# Designing a minibinder against mRNA interferase

The target is mRNA interferase from Actinomycetota.

Target sequence: MLRGEIWRVDLDPVRGSEANKQRPAIIVSNDRANATATQLGRGVVTVVPVTSNTEKVYPFQFLISRGPSGLDVDSKAQAEQVRSVAVQRLTRLIGRVSPAELRGLDDALRLHLSL

Starting binder sequence: VRIRATNGAKGRYSRANGQASARFFAVPKKSNSKEEVQVTVIQSEEKINGKPTFTITVWDKEGKELVFLKKITAKKVEKYMKDNFGIELEIEDD

Backbone model:
Amino acid sequence: MLRGEIWRVDLDPVRGSEANKQRPAIIVSNDRANATATQLGRGVVTVVPVTSNTEKVYPFQFLISRGPSGLDVDSKAQAEQVRSVAVQRLTRLIGRVSPAELRGLDDALRLHLSL
Amino acid sequence: VRIRATNGAKGRYSRANGQASARFFAVPKKSNSKEEVQVTVIQSEEKINGKPTFTITVWDKEGKELVFLKKITAKKVEKYMKDNFGIELEIEDD
């Protein structure tokens, strides 16, 4: 698991009648932390969720192009929804954001978190 | 699947849930600028004839897409990486 990779993440349903929803998310924790979490098999990584709803893109969000990213549709990273997830919830490697997209996501995170 | 360089090329490798990926910063053999590009090799979900397939993506340092190759075989990955970057990969199927 490397920083900038896009994974299919198993987000828990909050109630029993909901179907399990898997969403794309971008790993934003550093590579060393990710390696430790993976080696333990029960650690956490930090991710930014991705959505295909690009109708409005706020300054704390960033567009991710389909294709080379591995996404089927143009999408956005939602830095305001940054969260930790257990490594077991990362079910499938989809792809990777470009270096420019990762820099744009970094700027979105800095803005949202006042860093 | 496992991905490793056999000629000392430096990369970052990831393997989870039987999926492999690798990332390199390398200068293309036919580069006039001698600028490094980012090269990624990611194992695809799809297989061809029961064999794993891969995606290669190459970006310049500004993030412009230079190469995007989908659903290529391990042998083609090994050839591509050697021919274009001098990186000798070994891809082992489990």
């Amino acid at each position: 698991m490397l920083r900038g990779e896009i994974w299919r993440v198993d987000l828990d349903p909050v109630r029993g009648s909901e179907a399990n929803k898997q969403r794309p998310a971008i790993i934003v924790s550093n590579d060393r932390a990710n390696a430790t979490a993976t080696q333990l098999g029960r650690g956490v990584v930090t991710v930014v969720p991705v959505t295909s709803n690009t109708e409005k893109v706020y300054p704390f969000q960033f567009l991710i192009s389909r294709g080379p990213s591995g996404l089927d549709v143009d999408s956005k990273a939602q830095a305001e929804q940054v969260r930790s997830v257990a490594v077991q919830r990362l079910t499938r490697l989809i792809g990777r954001v470009s270096p420019a997209e990762l820099r744009g996501l970094d700027d979105a995170l800095r803005l949202h978190l006042s860093l | 699947v496992r991905i490793r360089a056999t000629n000392g090329a430096k990369g970052r490798y990831s393997r989870a849930n039987g999926q492999a990926s690798a990332r390199f910063f390398a200068v293309p053999k036919k580069s006039n600028s001698k600028e490094e590009v980012q090269v990624t090799v990611i194992q695809s979900e799809e297989k061809i004839n029961g064999k794993p397939t891969f995606t290669i993506t190459v970006w310049d340092k500004e993030g412009k897409e230079l190469v995007f190759l989908k659903k290529i075989t391990a042998k083609k990955v090994e050839k591509y990486m050697k021919d274009n970057f001098g990186i000798e990969l070994e891809i082992e199927d489990d």

All structures and outcomes here are predictions from computer models, and none has been checked by experiment.

## The central strands and flanking loops

Problem: Binder R12 rests against target L2, and binder S21 hydrogen-bonds to target E5. Is the R12W/S21F mutant predicted to be better than, worse than or tied with the start?

Solution: Far worse, so the start remains the running best. The mutant cannot be placed reliably on the target. Phenylalanine cannot make serine's hydrogen bond, but either bulky ring could be responsible.

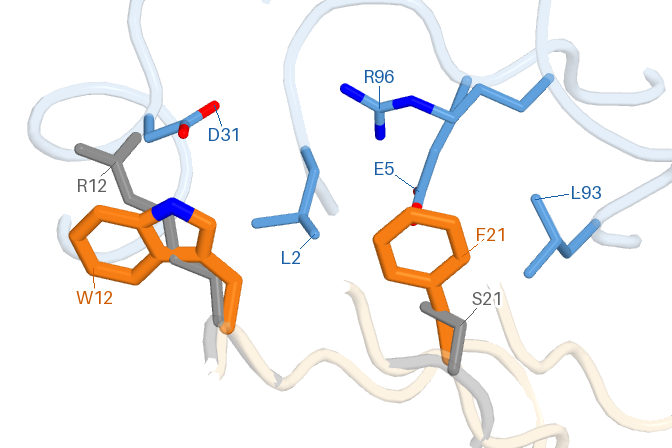
R12W and S21F overlaid on the earlier pose near target L2, E5 and D31, with old side chains gray, new ones orange and target residues blue. Here and below, any dashes link polar atoms that lie close in one sampled model; the discussion ignores those that don't recur across predictions.

Problem: The backbone of binder loop residue E62 hydrogen-bonds to target R103. Does E62S impair binding?

Solution: No, predicted binding is left about intact, and the running best stays. S62 makes the same bond, probably because a backbone contact depends little on the side chain.

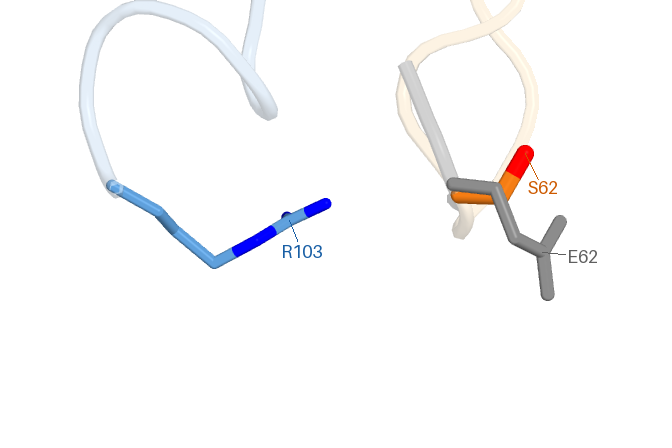
E62S beside target R103.

Problem: Binder A16 touches target W7, while binder I42 lies against target L93 and G95. Does A16G/I42A make a weaker binder?

Solution: Yes, it is predicted to be weaker and is set aside. Its position on the target is uncertain. Both mutations remove nonpolar surface, and glycine can loosen a strand, so either may contribute.

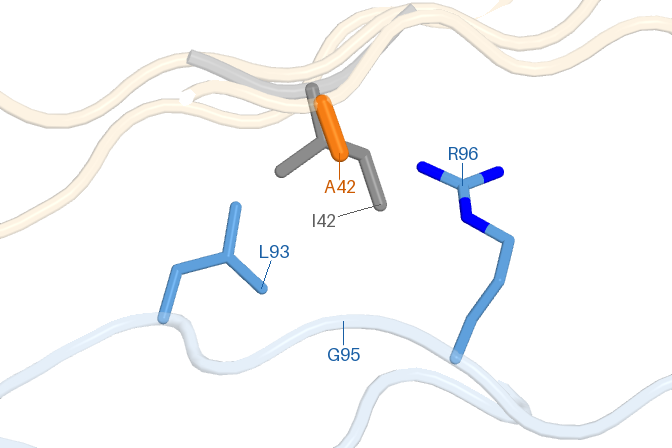
I42A near target L93, G95 and R96.

Problem: Binder loop residue E65 leans on target P68. How would you describe the impact of E65V on binding?

Solution: Positive, by prediction, and this mutant becomes the running best. V65 still meets P68, and a nonpolar side chain plausibly suits the proline ring better than a charged one. Elsewhere, binder A16 gains contact with target M1, while binder R23 and E62 lose their links to target D31 and R103, respectively.

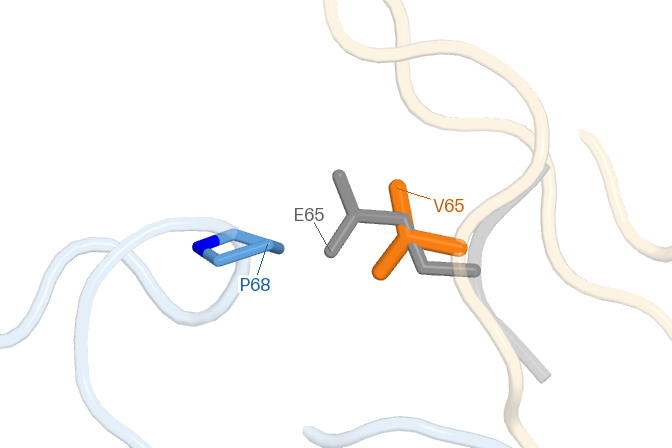
E65V beside target P68.

Problem: Binder loop residue N17 touches target W7 and hydrogen-bonds to the backbone of target L90. The backbone of binder K61, in another loop, bonds to target R103. Does N17D/K61M render the binder less effective?

Solution: Yes, far less effective in the prediction, and the pair is dropped. No dependable bound arrangement emerges. Aspartate lacks asparagine's hydrogen-bond donor, a possible cause, though K61M may share the blame.

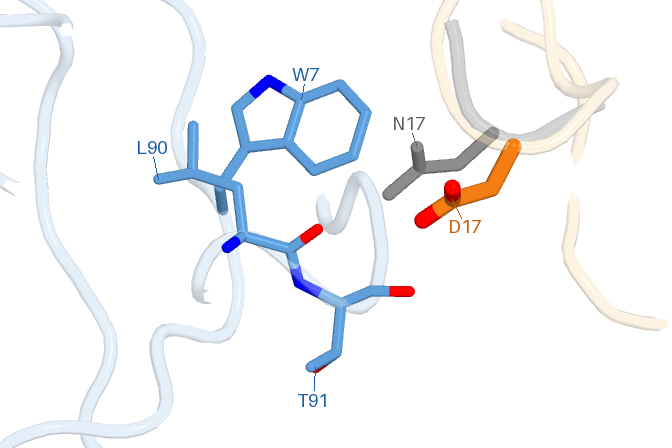
N17D overlaid on the earlier pose near target W7, L90 and T91.

## The edges of the interface

Problem: Binder V67, on the sixth strand, has no consistent contact with the target. Does the V67D mutant retain less affinity than the running best?

Solution: Yes, it is predicted to retain less and is not adopted. D67 makes no lasting contact either, so the interface offers no explanation.

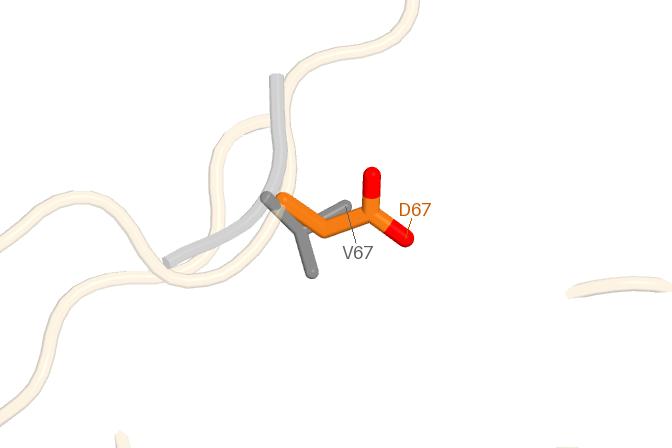
V67D, with no target residue close enough to draw.

Problem: In the running best, binder loop residue E45 lies against target R92, and binder V67 has no regular partner on the target. Which tag fits E45K/V67D: better, worse or tie?

Solution: Better, as computed, and both mutations join E65V in the running best. K45 still touches R92, while binder Q19 loses contact with that arginine. Since V67D alone does harm, E45K appears to drive the gain, at least alongside D67. The contacts do not explain why lysine would help beside another positive residue.

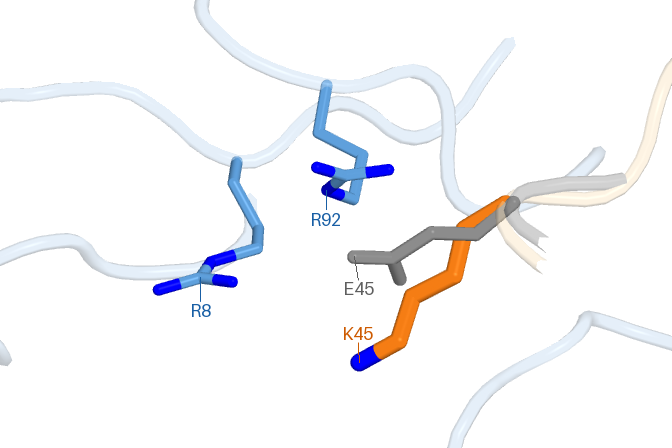
E45K near target R8 and R92.

Problem: Binder N17 now touches target W7 and T91 and hydrogen-bonds to the T91 backbone. Does N17V impair binding?

Solution: Yes, modelled binding is impaired, so N17 stays. Valine keeps both neighbours but loses the hydrogen bond, which suggests that filling the space is not enough here.

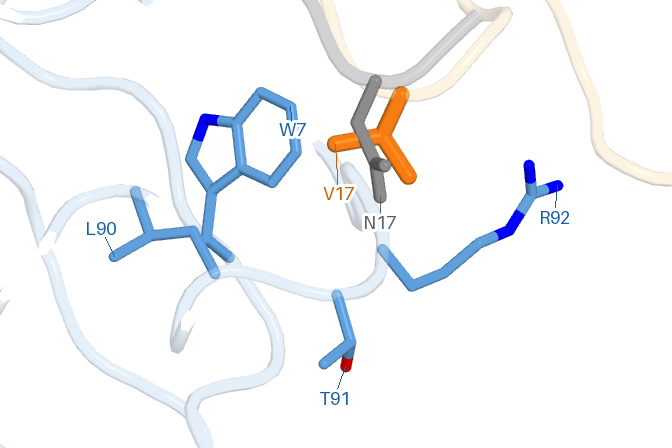
N17V among target W7, L90, T91 and R92.

## Across the face of the binder's sheet

Problem: Binder S21 hydrogen-bonds to target E5, and binder W59, on the fifth strand, spreads over target P68 and R96 through P99. Does S21L/W59Y make a weaker binder?

Solution: Yes, it is predicted to be far weaker, and neither mutation is kept. The mutant finds no convincing placement. Leucine cannot bond to E5 and tyrosine offers less surface than tryptophan, so either change could matter.

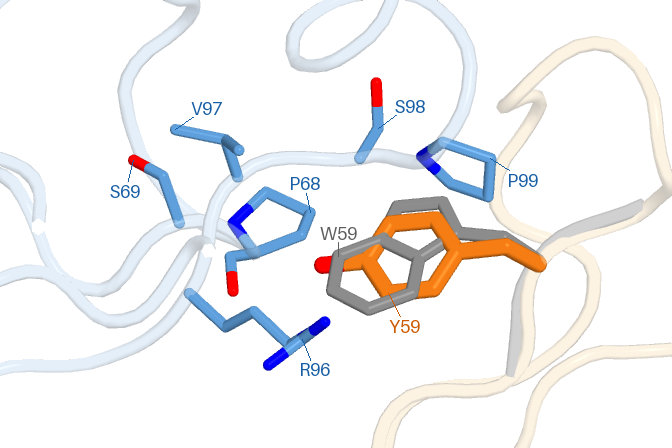
W59Y overlaid on the earlier pose near target P68, R96, V97, S98 and P99.

Problem: Binder T40, on the fourth strand, touches target R96. How would you describe the impact of T40W on binding?

Solution: Negligible, according to the prediction, and T40 stays. Tryptophan keeps the R96 contact and also reaches target L2 and E5. Binder I42 now meets R96, and binder R23 no longer holds its like charge close to it. A wider footprint apparently need not bring a net gain.

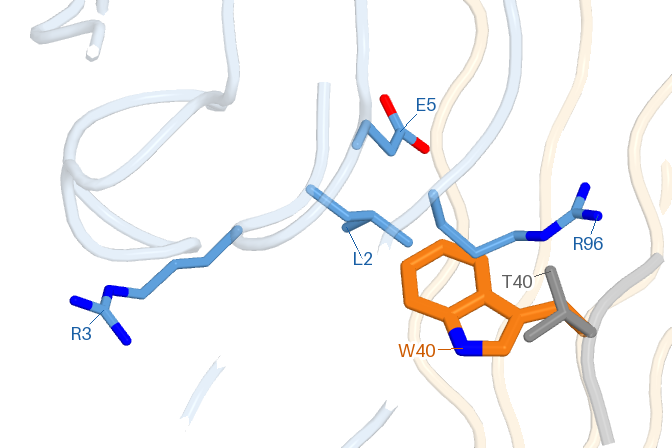
T40W near target L2, R3, E5 and R96.

Problem: Binder A16, on the second strand, sits against target M1 and W7. Does A16M render the binder less effective?

Solution: Yes, it is expected to bind far less effectively and is discarded. Methionine keeps both contacts and reaches target V87, but binder S14 loses target L2 and binder N17 loses W7. The longer side chain probably disturbs the fit of its neighbours.

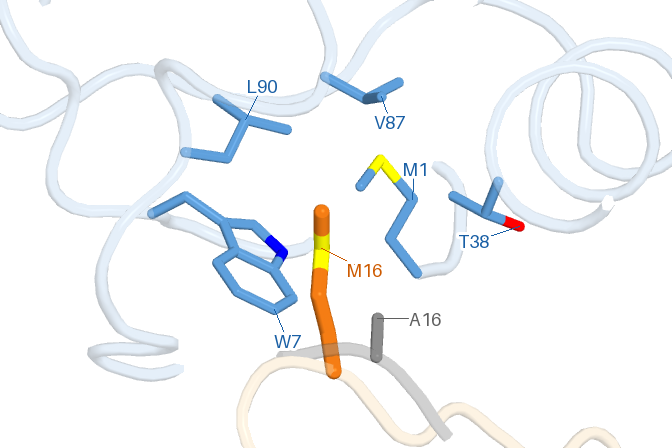
A16M near target M1, W7 and V87.

Problem: Binder S21, on the third strand, offers a hydrogen bond to target E5. Does the S21Y mutant retain less affinity than the running best?

Solution: Yes, its computed affinity is far lower, and S21 stays. No trustworthy complex is obtained. This mutation acts alone, so position 21 matters in its own right. A large ring likely cannot fit where serine's small hydroxyl meets E5.

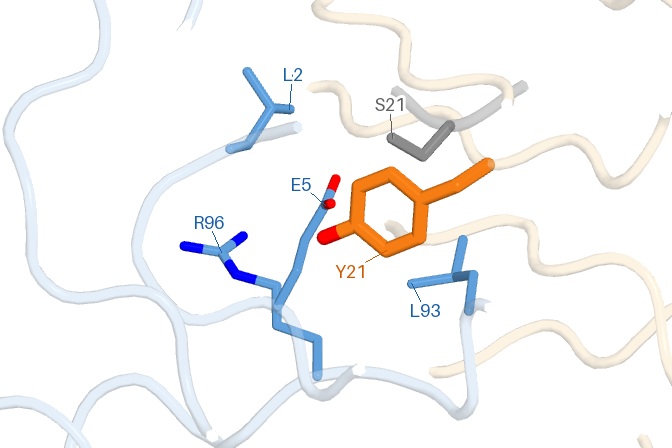
S21Y among target L2, E5, L93 and R96.

## Near the target's arginines and W7

Problem: Binder N17 contacts target W7 and T91, bonding to the latter's backbone, and the backbone of binder K61 bonds to target R103. Would you tag N17D/K61R as better, worse or a tie?

Solution: Far worse, by prediction, and the running best holds. The binding geometry is unresolved. K61R preserves the positive charge, so suspicion falls on N17D, shared with the N17D/K61M mutant, although neither pair isolates it.

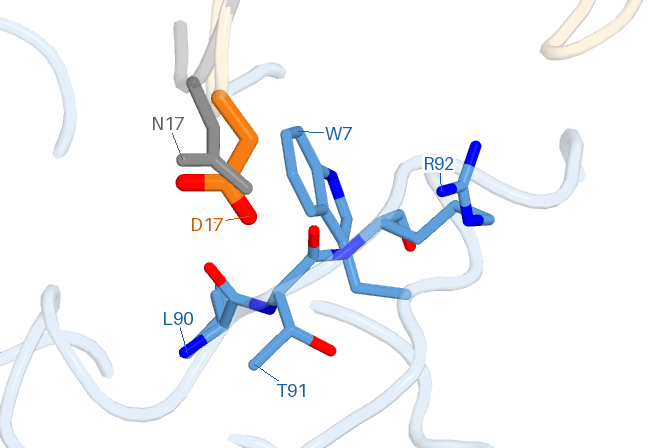
N17D overlaid on the earlier pose near target W7, L90, T91 and R92.

Problem: Binder R23, on the third strand, lies near the like charge of target R96. Binder I42, on the fourth, covers target L93 and G95. Does R23E/I42N impair binding?

Solution: Yes, predicted binding is severely impaired, and the pair is rejected. The mutant has no clear position on the target. Glutamate might be expected to suit R96, so a polar asparagine on a nonpolar patch is a plausible cause, but the effects cannot be separated.

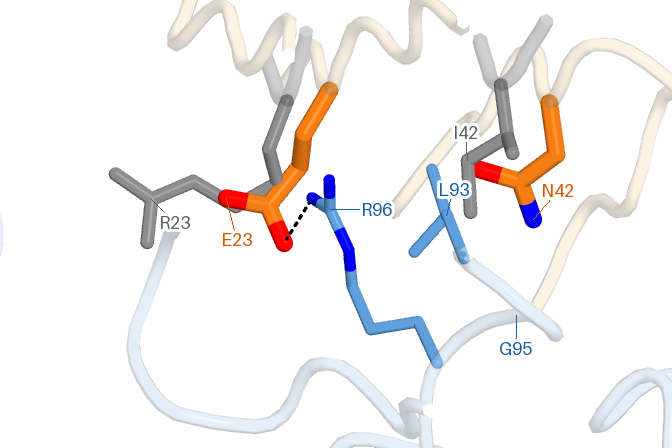
R23E and I42N near target L93, G95 and R96.

Problem: The small side chain of binder A16 nestles against target M1 and W7. Does A16S make a weaker binder?

Solution: Yes, far weaker in the model, so alanine remains. Serine touches the same residues, but binder N17 loses W7. A hydroxyl may be poorly tolerated in these nonpolar surroundings. Together with A16M, this suggests that both size and polarity matter here.

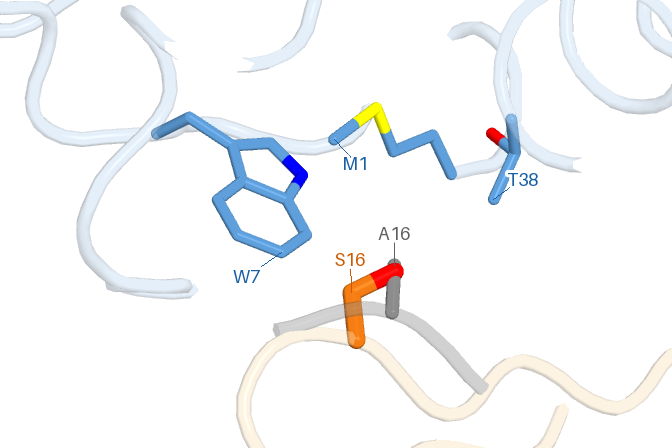
A16S near target M1, W7 and T38.

Problem: Binder R23 sits close to positively charged target R96, and binder K45 rests on target R92. How would you describe the impact of R23Q/K45E on binding?

Solution: Negligible, as modelled, and the running best is unchanged. Q23 hydrogen-bonds to R96, while E45 keeps the R92 contact and forms salt bridges with target R8 and R92. These look favorable, so the contacts do not explain the tie. The mutations may offset each other.

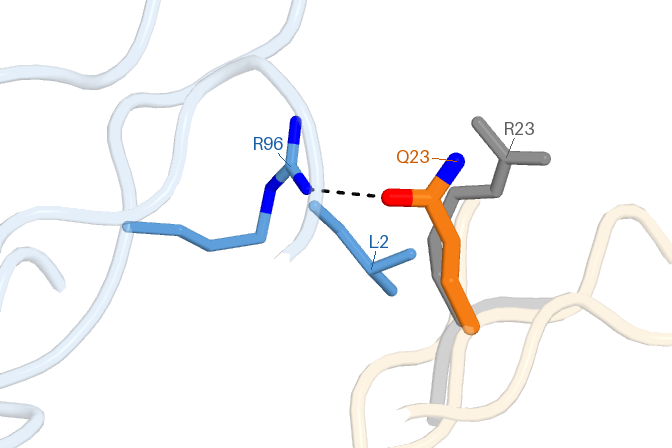
R23Q near target L2 and R96.

## The binder's loops and the E5 contact

Problem: Binder K61 bonds through its backbone to target R103, and binder V65 touches target P68. Does K61L/V65L render the binder less effective?

Solution: No, it is predicted to be more effective, and both leucines enter the running best. Each keeps its predecessor's contact. L65 may fit the proline more snugly, but the contacts show no clear cause, and neither mutation can take sole credit.

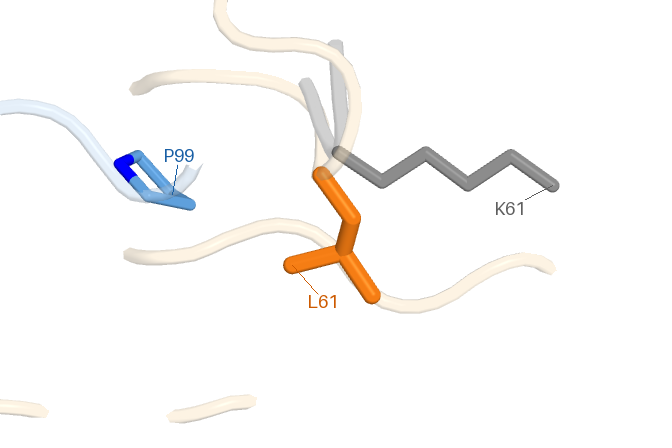
K61L beside target P99.

Problem: Binder S21 hydrogen-bonds to target E5, and the backbone of binder L61 bonds to target R103. Does the S21L/L61A mutant retain less affinity than the running best?

Solution: Yes, it is predicted to retain far less and is not carried forward. How it would sit on the target is unclear. The result matches the other bulky replacements of S21, though L61A may add to the loss.

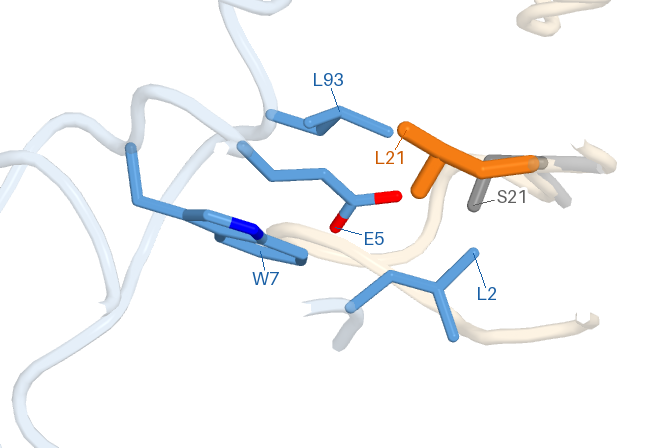
S21L overlaid on the earlier pose near target L2, E5, W7 and L93.

Problem: Binder N17 now touches target W7 and bonds to the backbone of target L90, while binder loop residue E46 has no persistent target contact. Which tag fits N17H/E46S: better, worse or tie?

Solution: Worse, as computed, so the running best stands. H17 keeps both interactions and also leans on L90, S46 remains without a regular partner, and binder A16 loses target M1. The larger ring may shift the local fit, but an effect of E46S cannot be excluded.

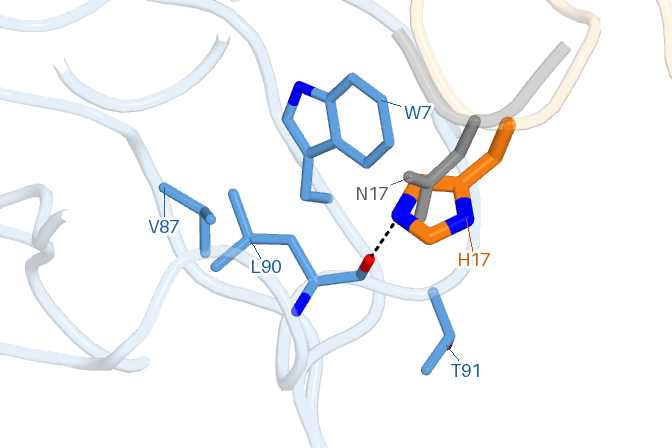
N17H among target W7, V87, L90 and T91.

## The whole interface

The best design overall is the K61L/V65L mutant, which differs from the start by E45K, K61L, E65L and V67D. It is predicted to bind far better than the start, and its interface is modelled with confidence.

Final binder sequence: VRIRATNGAKGRYSRANGQASARFFAVPKKSNSKEEVQVTVIQSKEKINGKPTFTITVWDLEGKLLDFLKKITAKKVEKYMKDNFGIELEIEDD

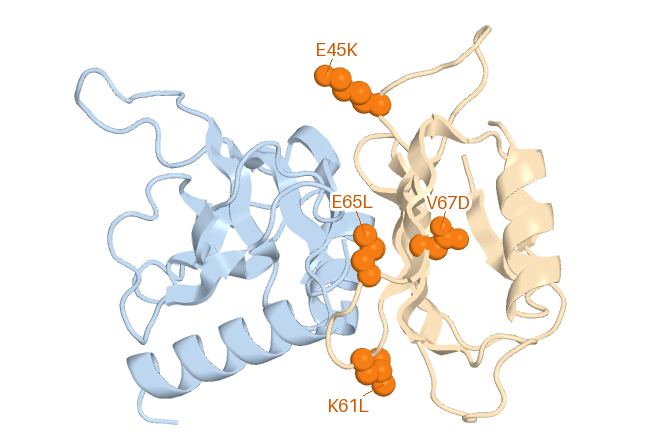
The final complex, with the target pale blue, the binder pale orange and side chains that differ from the start as orange spheres.

The predictions favor a binder with small, closely fitted side chains against the target's N-terminal residues: alanine at binder position 16 against target M1 and W7, and serine at 21 bonding to target E5. At binder position 17 they favor asparagine, which touches target W7 and bonds to the target backbone at L90 or T91.

Larger nonpolar side chains appear to suit the adjoining surface, with binder I42 on target L93 and G95, and binder W59 across target P68 and V97 through P99, although both are changed only in paired mutations. In the binder's loops, the predictions favor a nonpolar residue at 65 against target P68, best as leucine together with L61, and lysine at 45 in the company of D67.

They argue against bulk at binder positions 16 and 21, a polar group at 16, and replacing the amide at 17. Extra contacts or salt bridges alone are no assurance of stronger predicted binding.